Biochemist: The target is a DUF3019 domain-containing protein from Vibrio, possibly just one domain of it: MKHKLFIALGLSLFGTAAMAQSLPPASIQSLGCDQATNRCSLTLNLEQVGPAECTANQITWESDSEQGKLAVALLSSAMMTNHQVEIELSNACYNALPELASFNVLARKSVK

The starting nanobody, numbered sequentially along its chain, is: EVQLVESGGGLVQPGGSLRLSCTTSTSLSSLLLVGWYRQAPGKQRELVASIVLESIIIYADSMKGRFTISRDNARNTVFLEMNNLTTEDTAVYYCNALRLTSSGQIIFYWGQGTQVTVSS

Structural biologist: All structures and binding effects here are computed predictions, not measurements.

Biochemist: Would you expect the Leu32Met/Ile106Val mutant to bind less well than the starting nanobody?

Structural biologist: Yes, weaker binding is expected. Originally, Leu32 in CDR1 rests on the target's Val72, and Ile106 in CDR3 on its Leu31, Val72 and Ser76. The mutant has no reliable placement, and the two mutations' effects can't be separated here.

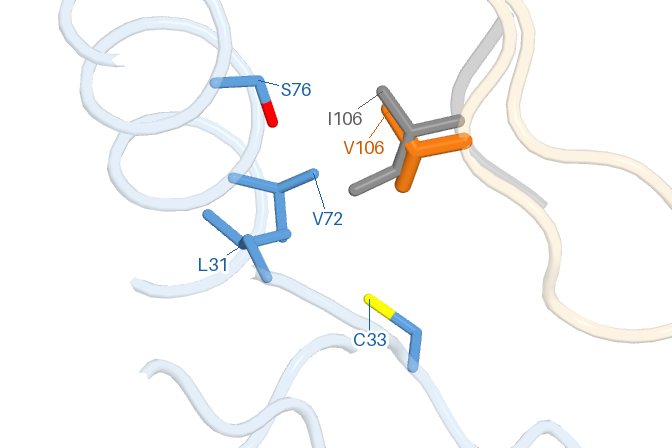
Ile106Val near target Leu31, Val72 and Ser76, with the old side chain gray, the new one orange and target residues blue. These views use one predicted model apiece and draw its polar contacts as dashes; only those that persist from model to model count as bonds in the text.

Biochemist: Is the effect of Leu53Phe/Ile56Arg, in CDR2, positive, negative or null?

Structural biologist: Negative, by prediction. Both original residues lie against the target's helical Leu70, with Leu53 also reaching Glu66 and Lys69. No convincing complex emerges; extra bulk or charge may disturb that hydrophobic contact.

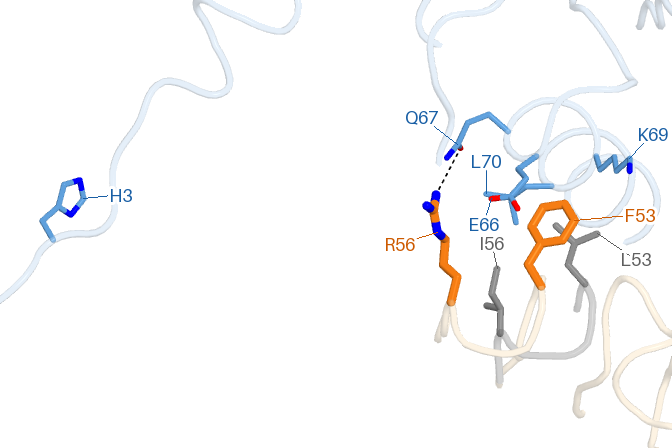
Leu53Phe/Ile56Arg near target Glu66, Lys69 and Leu70.

Biochemist: After Leu53Phe/Ile56Trp, does it bind more or less avidly?

Structural biologist: Less avidly, the models suggest, again without a dependable arrangement. Tryptophan is uncharged, so perhaps size is the difficulty around target Leu70, though the shared Leu53Phe could explain both results.

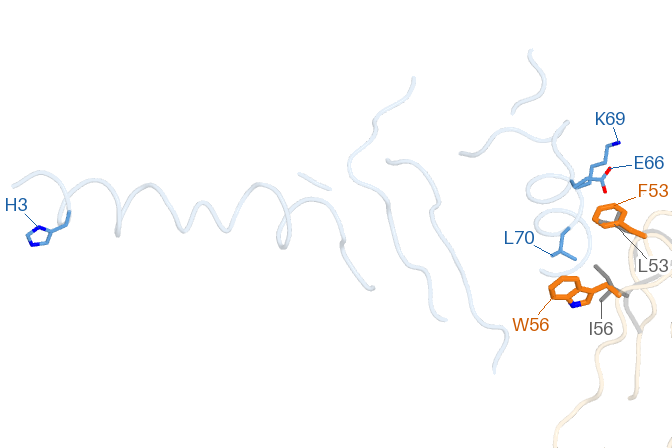
Leu53Phe/Ile56Trp near target Glu66, Lys69 and Leu70.

Biochemist: Is Leu33Ala/Leu100Val predicted to bind less well?

Structural biologist: Yes, weaker binding is predicted. Leu33 in CDR1 grazes target Ala73 and Ser77, while Leu100 in CDR3 meets Cys33 on a target strand. Shortening both may sacrifice hydrophobic contact, but the mutant's placement is too uncertain to tell.

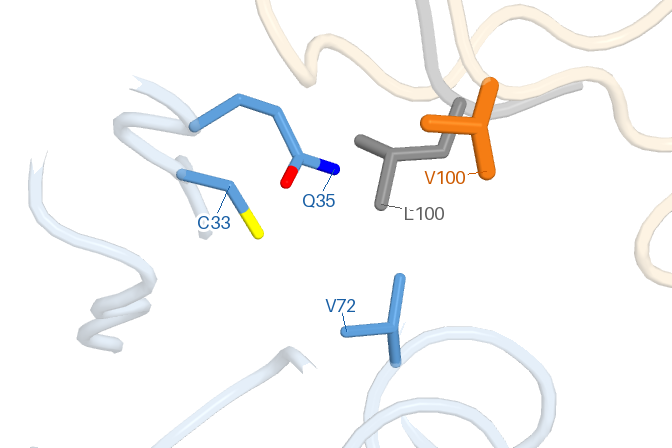
Leu100Val near target Cys33, Gln35 and Val72, with the mutant laid onto the earlier design's pose.

Biochemist: What does Phe108Pro, in CDR3, do to affinity?

Structural biologist: It is predicted to lower it. The phenyl ring covers target Ser76, Ser77 and Met80. Proline offers less surface and constrains the backbone, which may be why no credible complex appears.

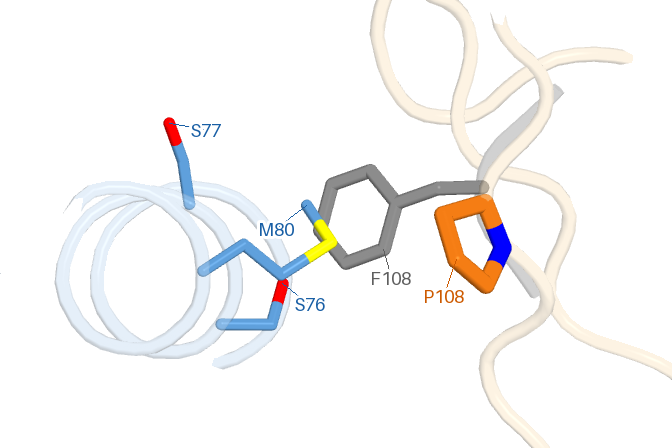
Phe108Pro near target Ser76, Ser77 and Met80.

Biochemist: Is predicted binding tighter or looser with Ile106Val alone?

Structural biologist: Apparently neither; predicted binding is about the same, so isoleucine stays. Valine, one carbon smaller, only brushes target Leu31, Val72 and Ser76. That tolerance implicates Leu32Met, or the combination, in the first mutant.

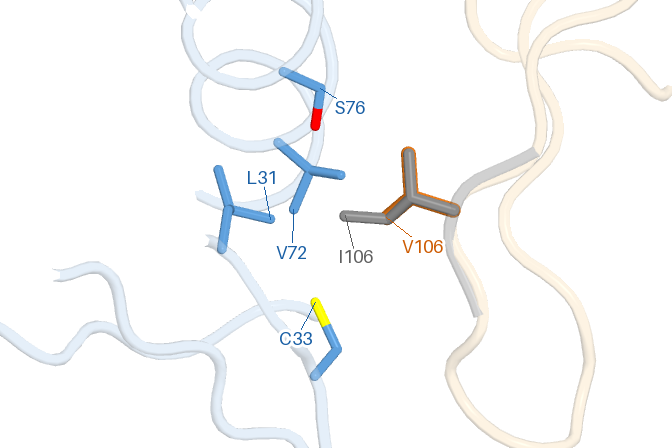
Ile106Val near target Leu31, Cys33, Val72 and Ser76.

Biochemist: Should Leu31Phe/Val52Ile bind less well than the current lead, still our starting nanobody?

Structural biologist: No, better binding is expected, and both mutations carry forward. In CDR2, Ile52 keeps valine's contact with target Leu70 and adds Leu74, plausibly filling out a hydrophobic patch. Neither residue at CDR1 position 31 makes lasting contact, though an indirect contribution remains possible.

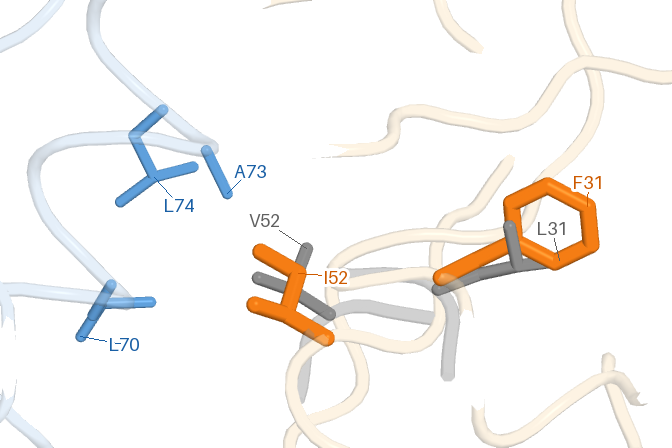
Leu31Phe/Val52Ile with target Leu70, Ala73 and Leu74.

Biochemist: Is Leu100Phe/Phe108Glu positive, negative or null?

Structural biologist: Strongly negative in the predictions, with no trustworthy placement. It enlarges the residue against target Cys33 and substitutes a charge for the ring on target Met80. Burying a carboxylate is costly, but either mutation could be responsible.

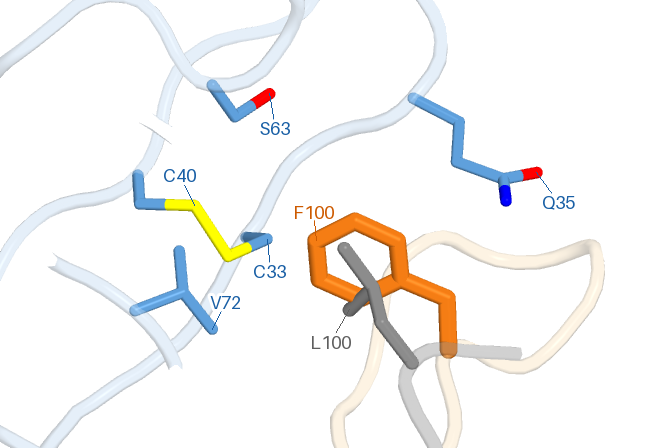
Leu100Phe near target Cys33, Gln35 and Val72.

Biochemist: After Gln105Glu, in CDR3, is binding more or less avid?

Structural biologist: More avid, as modelled, making this the current lead. Neither glutamine nor glutamate touches the target consistently. The nanobody's framework Trp110 gains contact with target Met80, so the effect may be indirect.

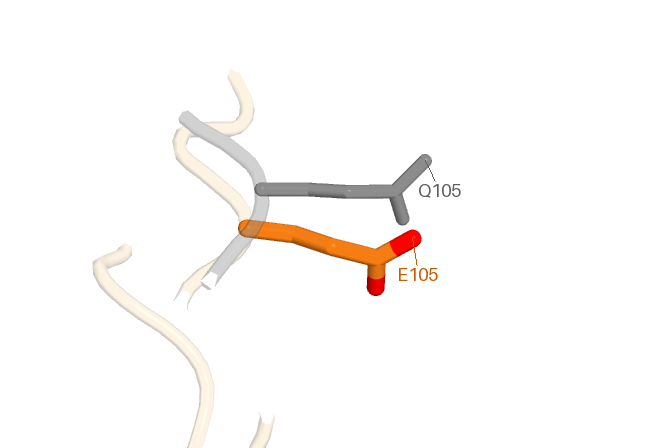
Gln105Glu, with no target residue close enough to draw.

Biochemist: Would you expect Ser55Arg/Arg99Glu to weaken binding?

Structural biologist: No, I'd expect stronger binding, and both are kept. Ser55 in CDR2 has no steady partner, whereas arginine's long, positive side chain forms a salt bridge with target Glu66. That is the likeliest explanation, although the change at CDR3 position 99, which lacks stable contact either way, may contribute.

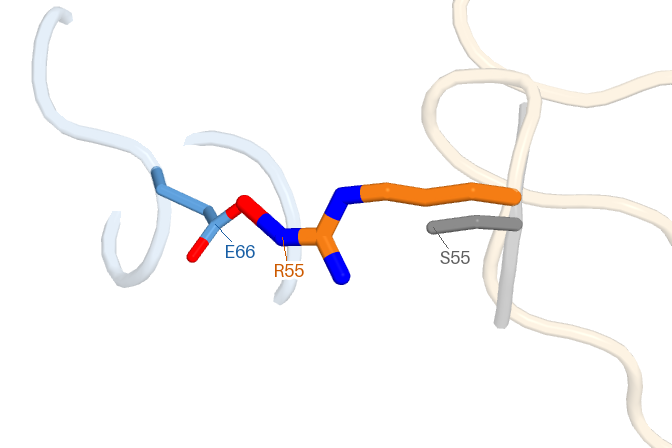
Ser55Arg with target Glu66.

Biochemist: Which way does Ile52Tyr/Ile58Trp, in CDR2, move affinity?

Structural biologist: Sharply down, by prediction. Tyr52 hydrogen-bonds to the backbone of target Glu66 and Leu70 and lies against Lys69, Leu70 and Ala73, but gives up Leu74. Trp58 loses isoleucine's light touch on that same leucine. Elsewhere, nanobody Gln44 lets go of target Arg108, and Leu53 of target Lys69. The large rings may shift the whole nanobody, outweighing the new hydrogen bonds.

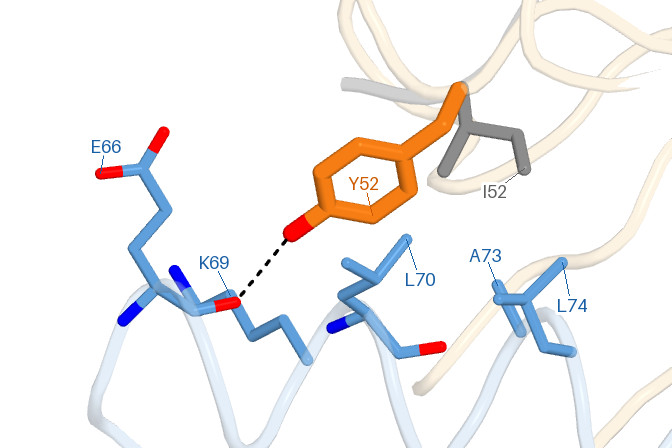
Ile52Tyr near target Glu66, Lys69, Leu70, Ala73 and Leu74.

Biochemist: Does Gly104Ala/Phe108Ile, in CDR3, bind more or less avidly?

Structural biologist: Less avidly, the models indicate. Ala104 settles against target Cys33, Asp34 and Gln35, an area glycine only skims. But Ile108 keeps Ser76 and Met80 while losing Ser77, and nanobody Ile56 leaves target Leu70. I suspect the missing ring, though neither mutation is isolated.

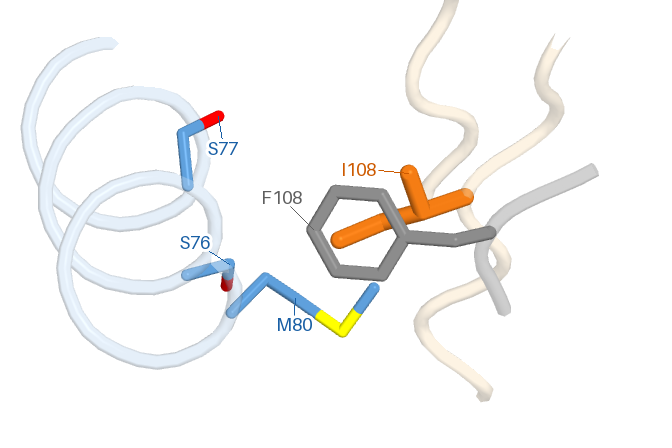
Phe108Ile near target Ser76, Ser77 and Met80.

Biochemist: Should Ile58Asn bind less well than the current lead?

Structural biologist: Yes, the models predict weaker binding. Both side chains only graze target Leu74, so the contacts don't explain it. A polar amide may suit that greasy neighborhood poorly.

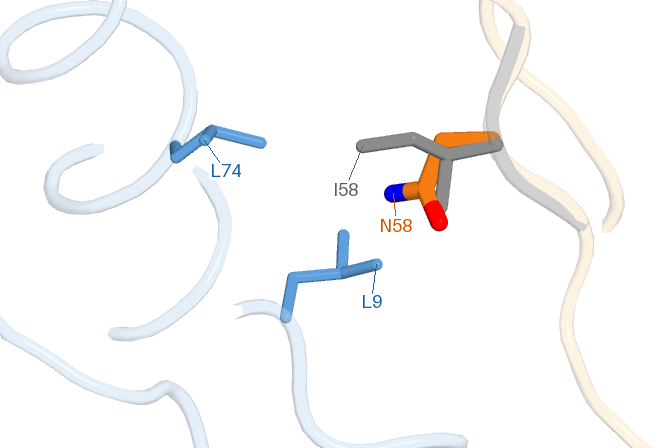
Ile58Asn near target Leu9 and Leu74, with the old binder laid onto the new pose.

Biochemist: Is Ser30Arg, in CDR1, positive, negative or null?

Structural biologist: Essentially null in the predictions, so serine stays. Neither residue engages the target steadily, leaving the added charge without a partner there.

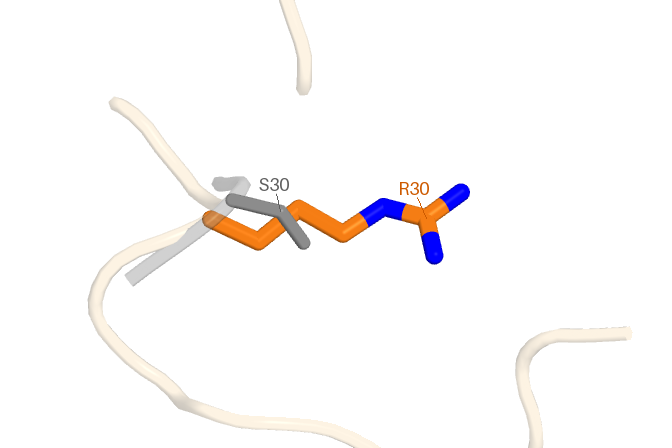
Ser30Arg, with no target residue close enough to draw.

Biochemist: After Ile56Leu/Ile106Leu, is predicted binding stronger or weaker?

Structural biologist: Much weaker, as computed. Leu56 still meets target Leu70, Leu106 adds target Leu31 to isoleucine's Cys33 and Val72, and nanobody Leu98 gains target Ala73. Those contacts don't account for the drop. Perhaps isoleucine's branching near the backbone helps shape one or both loops.

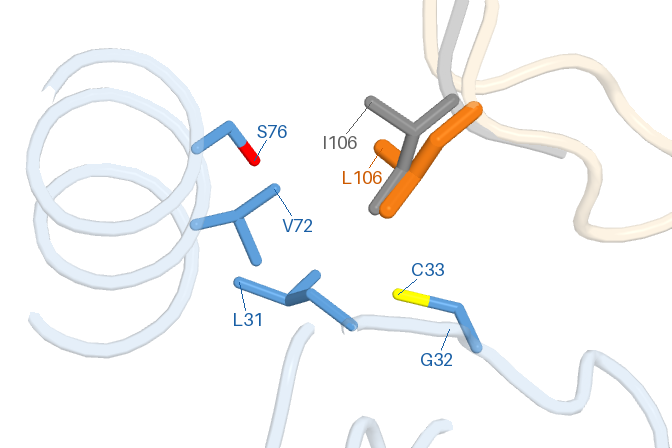
Ile106Leu near target Leu31, Cys33, Val72 and Ser76.

Biochemist: Would you expect Phe108Pro to weaken binding in the current lead?

Structural biologist: Yes, a large loss is predicted. Proline retains target Met80 but abandons Ser76 and Ser77, and nanobody Leu98 takes over Trp110's contact with Met80. As before, the broad ring seems hard to replace.

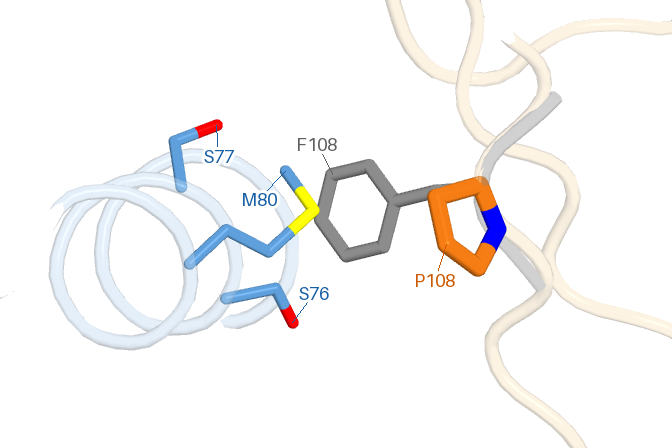
Phe108Pro near target Ser76, Ser77 and Met80.

Biochemist: What is the effect of Asn96Tyr/Gly104Leu, in CDR3?

Structural biologist: Positive, by prediction, and both are kept. Asn96 only brushes target Met80, whereas Tyr96 rests against target Ser77 and hydrogen-bonds to it. Leu104 makes fuller contact than glycine with target Cys33 and Gln35. Nanobody Trp110 gains target Thr81, while Leu100 leaves Cys33. Both larger side chains plausibly fill unused space, so credit can't be divided.

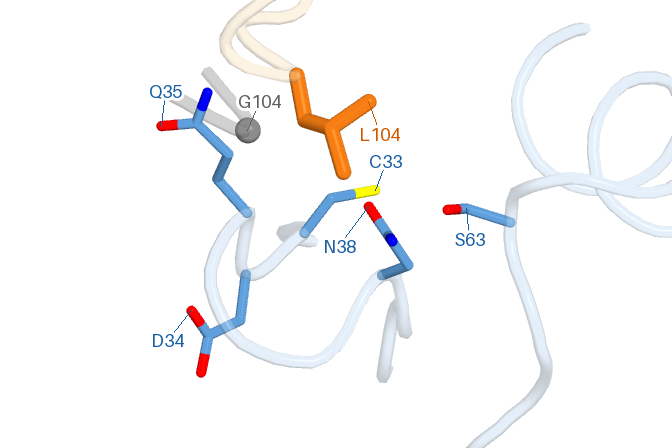
Gly104Leu near target Cys33, Asp34 and Gln35.

Biochemist: Which design comes out best overall?

Structural biologist: That last mutant, carrying Leu31Phe/Val52Ile/Ser55Arg/Asn96Tyr/Arg99Glu/Gly104Leu/Gln105Glu. It is predicted to bind far better than the starting nanobody, with moderate confidence in the interface.

Its sequence is: EVQLVESGGGLVQPGGSLRLSCTTSTSLSSFLLVGWYRQAPGKQRELVASIILERIIIYADSMKGRFTISRDNARNTVFLEMNNLTTEDTAVYYCYALELTSSLEIIFYWGQGTQVTVSS

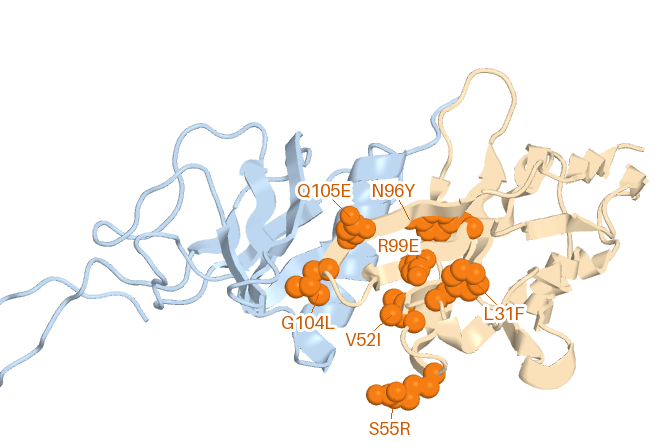
The final complex, with the target pale blue, the nanobody pale orange and side chains that differ from the start as orange spheres.

Biochemist: So what does this target want from a binder?

Structural biologist: The predictions favor hydrophobic coverage of its helical surface from Glu66 to Thr81. Aliphatic side chains suit most of it: nanobody Ile52 and Ile56 around target Leu70, with Ile52 reaching Leu74, Leu53 beside target Lys69, and Leu32, Leu33, Leu98, Leu100 and Ile106 around target Val72 and Ala73. Aromatics suit the far end, with nanobody Phe108 on target Ser76 and Met80, Tyr96 bonding to Ser77, and Tyr37 and Trp110 on Thr81.

At the edges, the best model pairs nanobody Arg55 with target Glu66, sets Leu104 against target Cys33 and Gln35, and hydrogen-bonds framework Gln44 and the Arg45 backbone to the target's loop residue Arg108.

The predictions disfavor replacing the nanobody's Phe108, putting asparagine at 58 and, at least in the pairs tried, crowding CDR2 with large rings or swapping Ile56 and Ile106 for leucine. Extra contacts alone don't guarantee better predicted binding.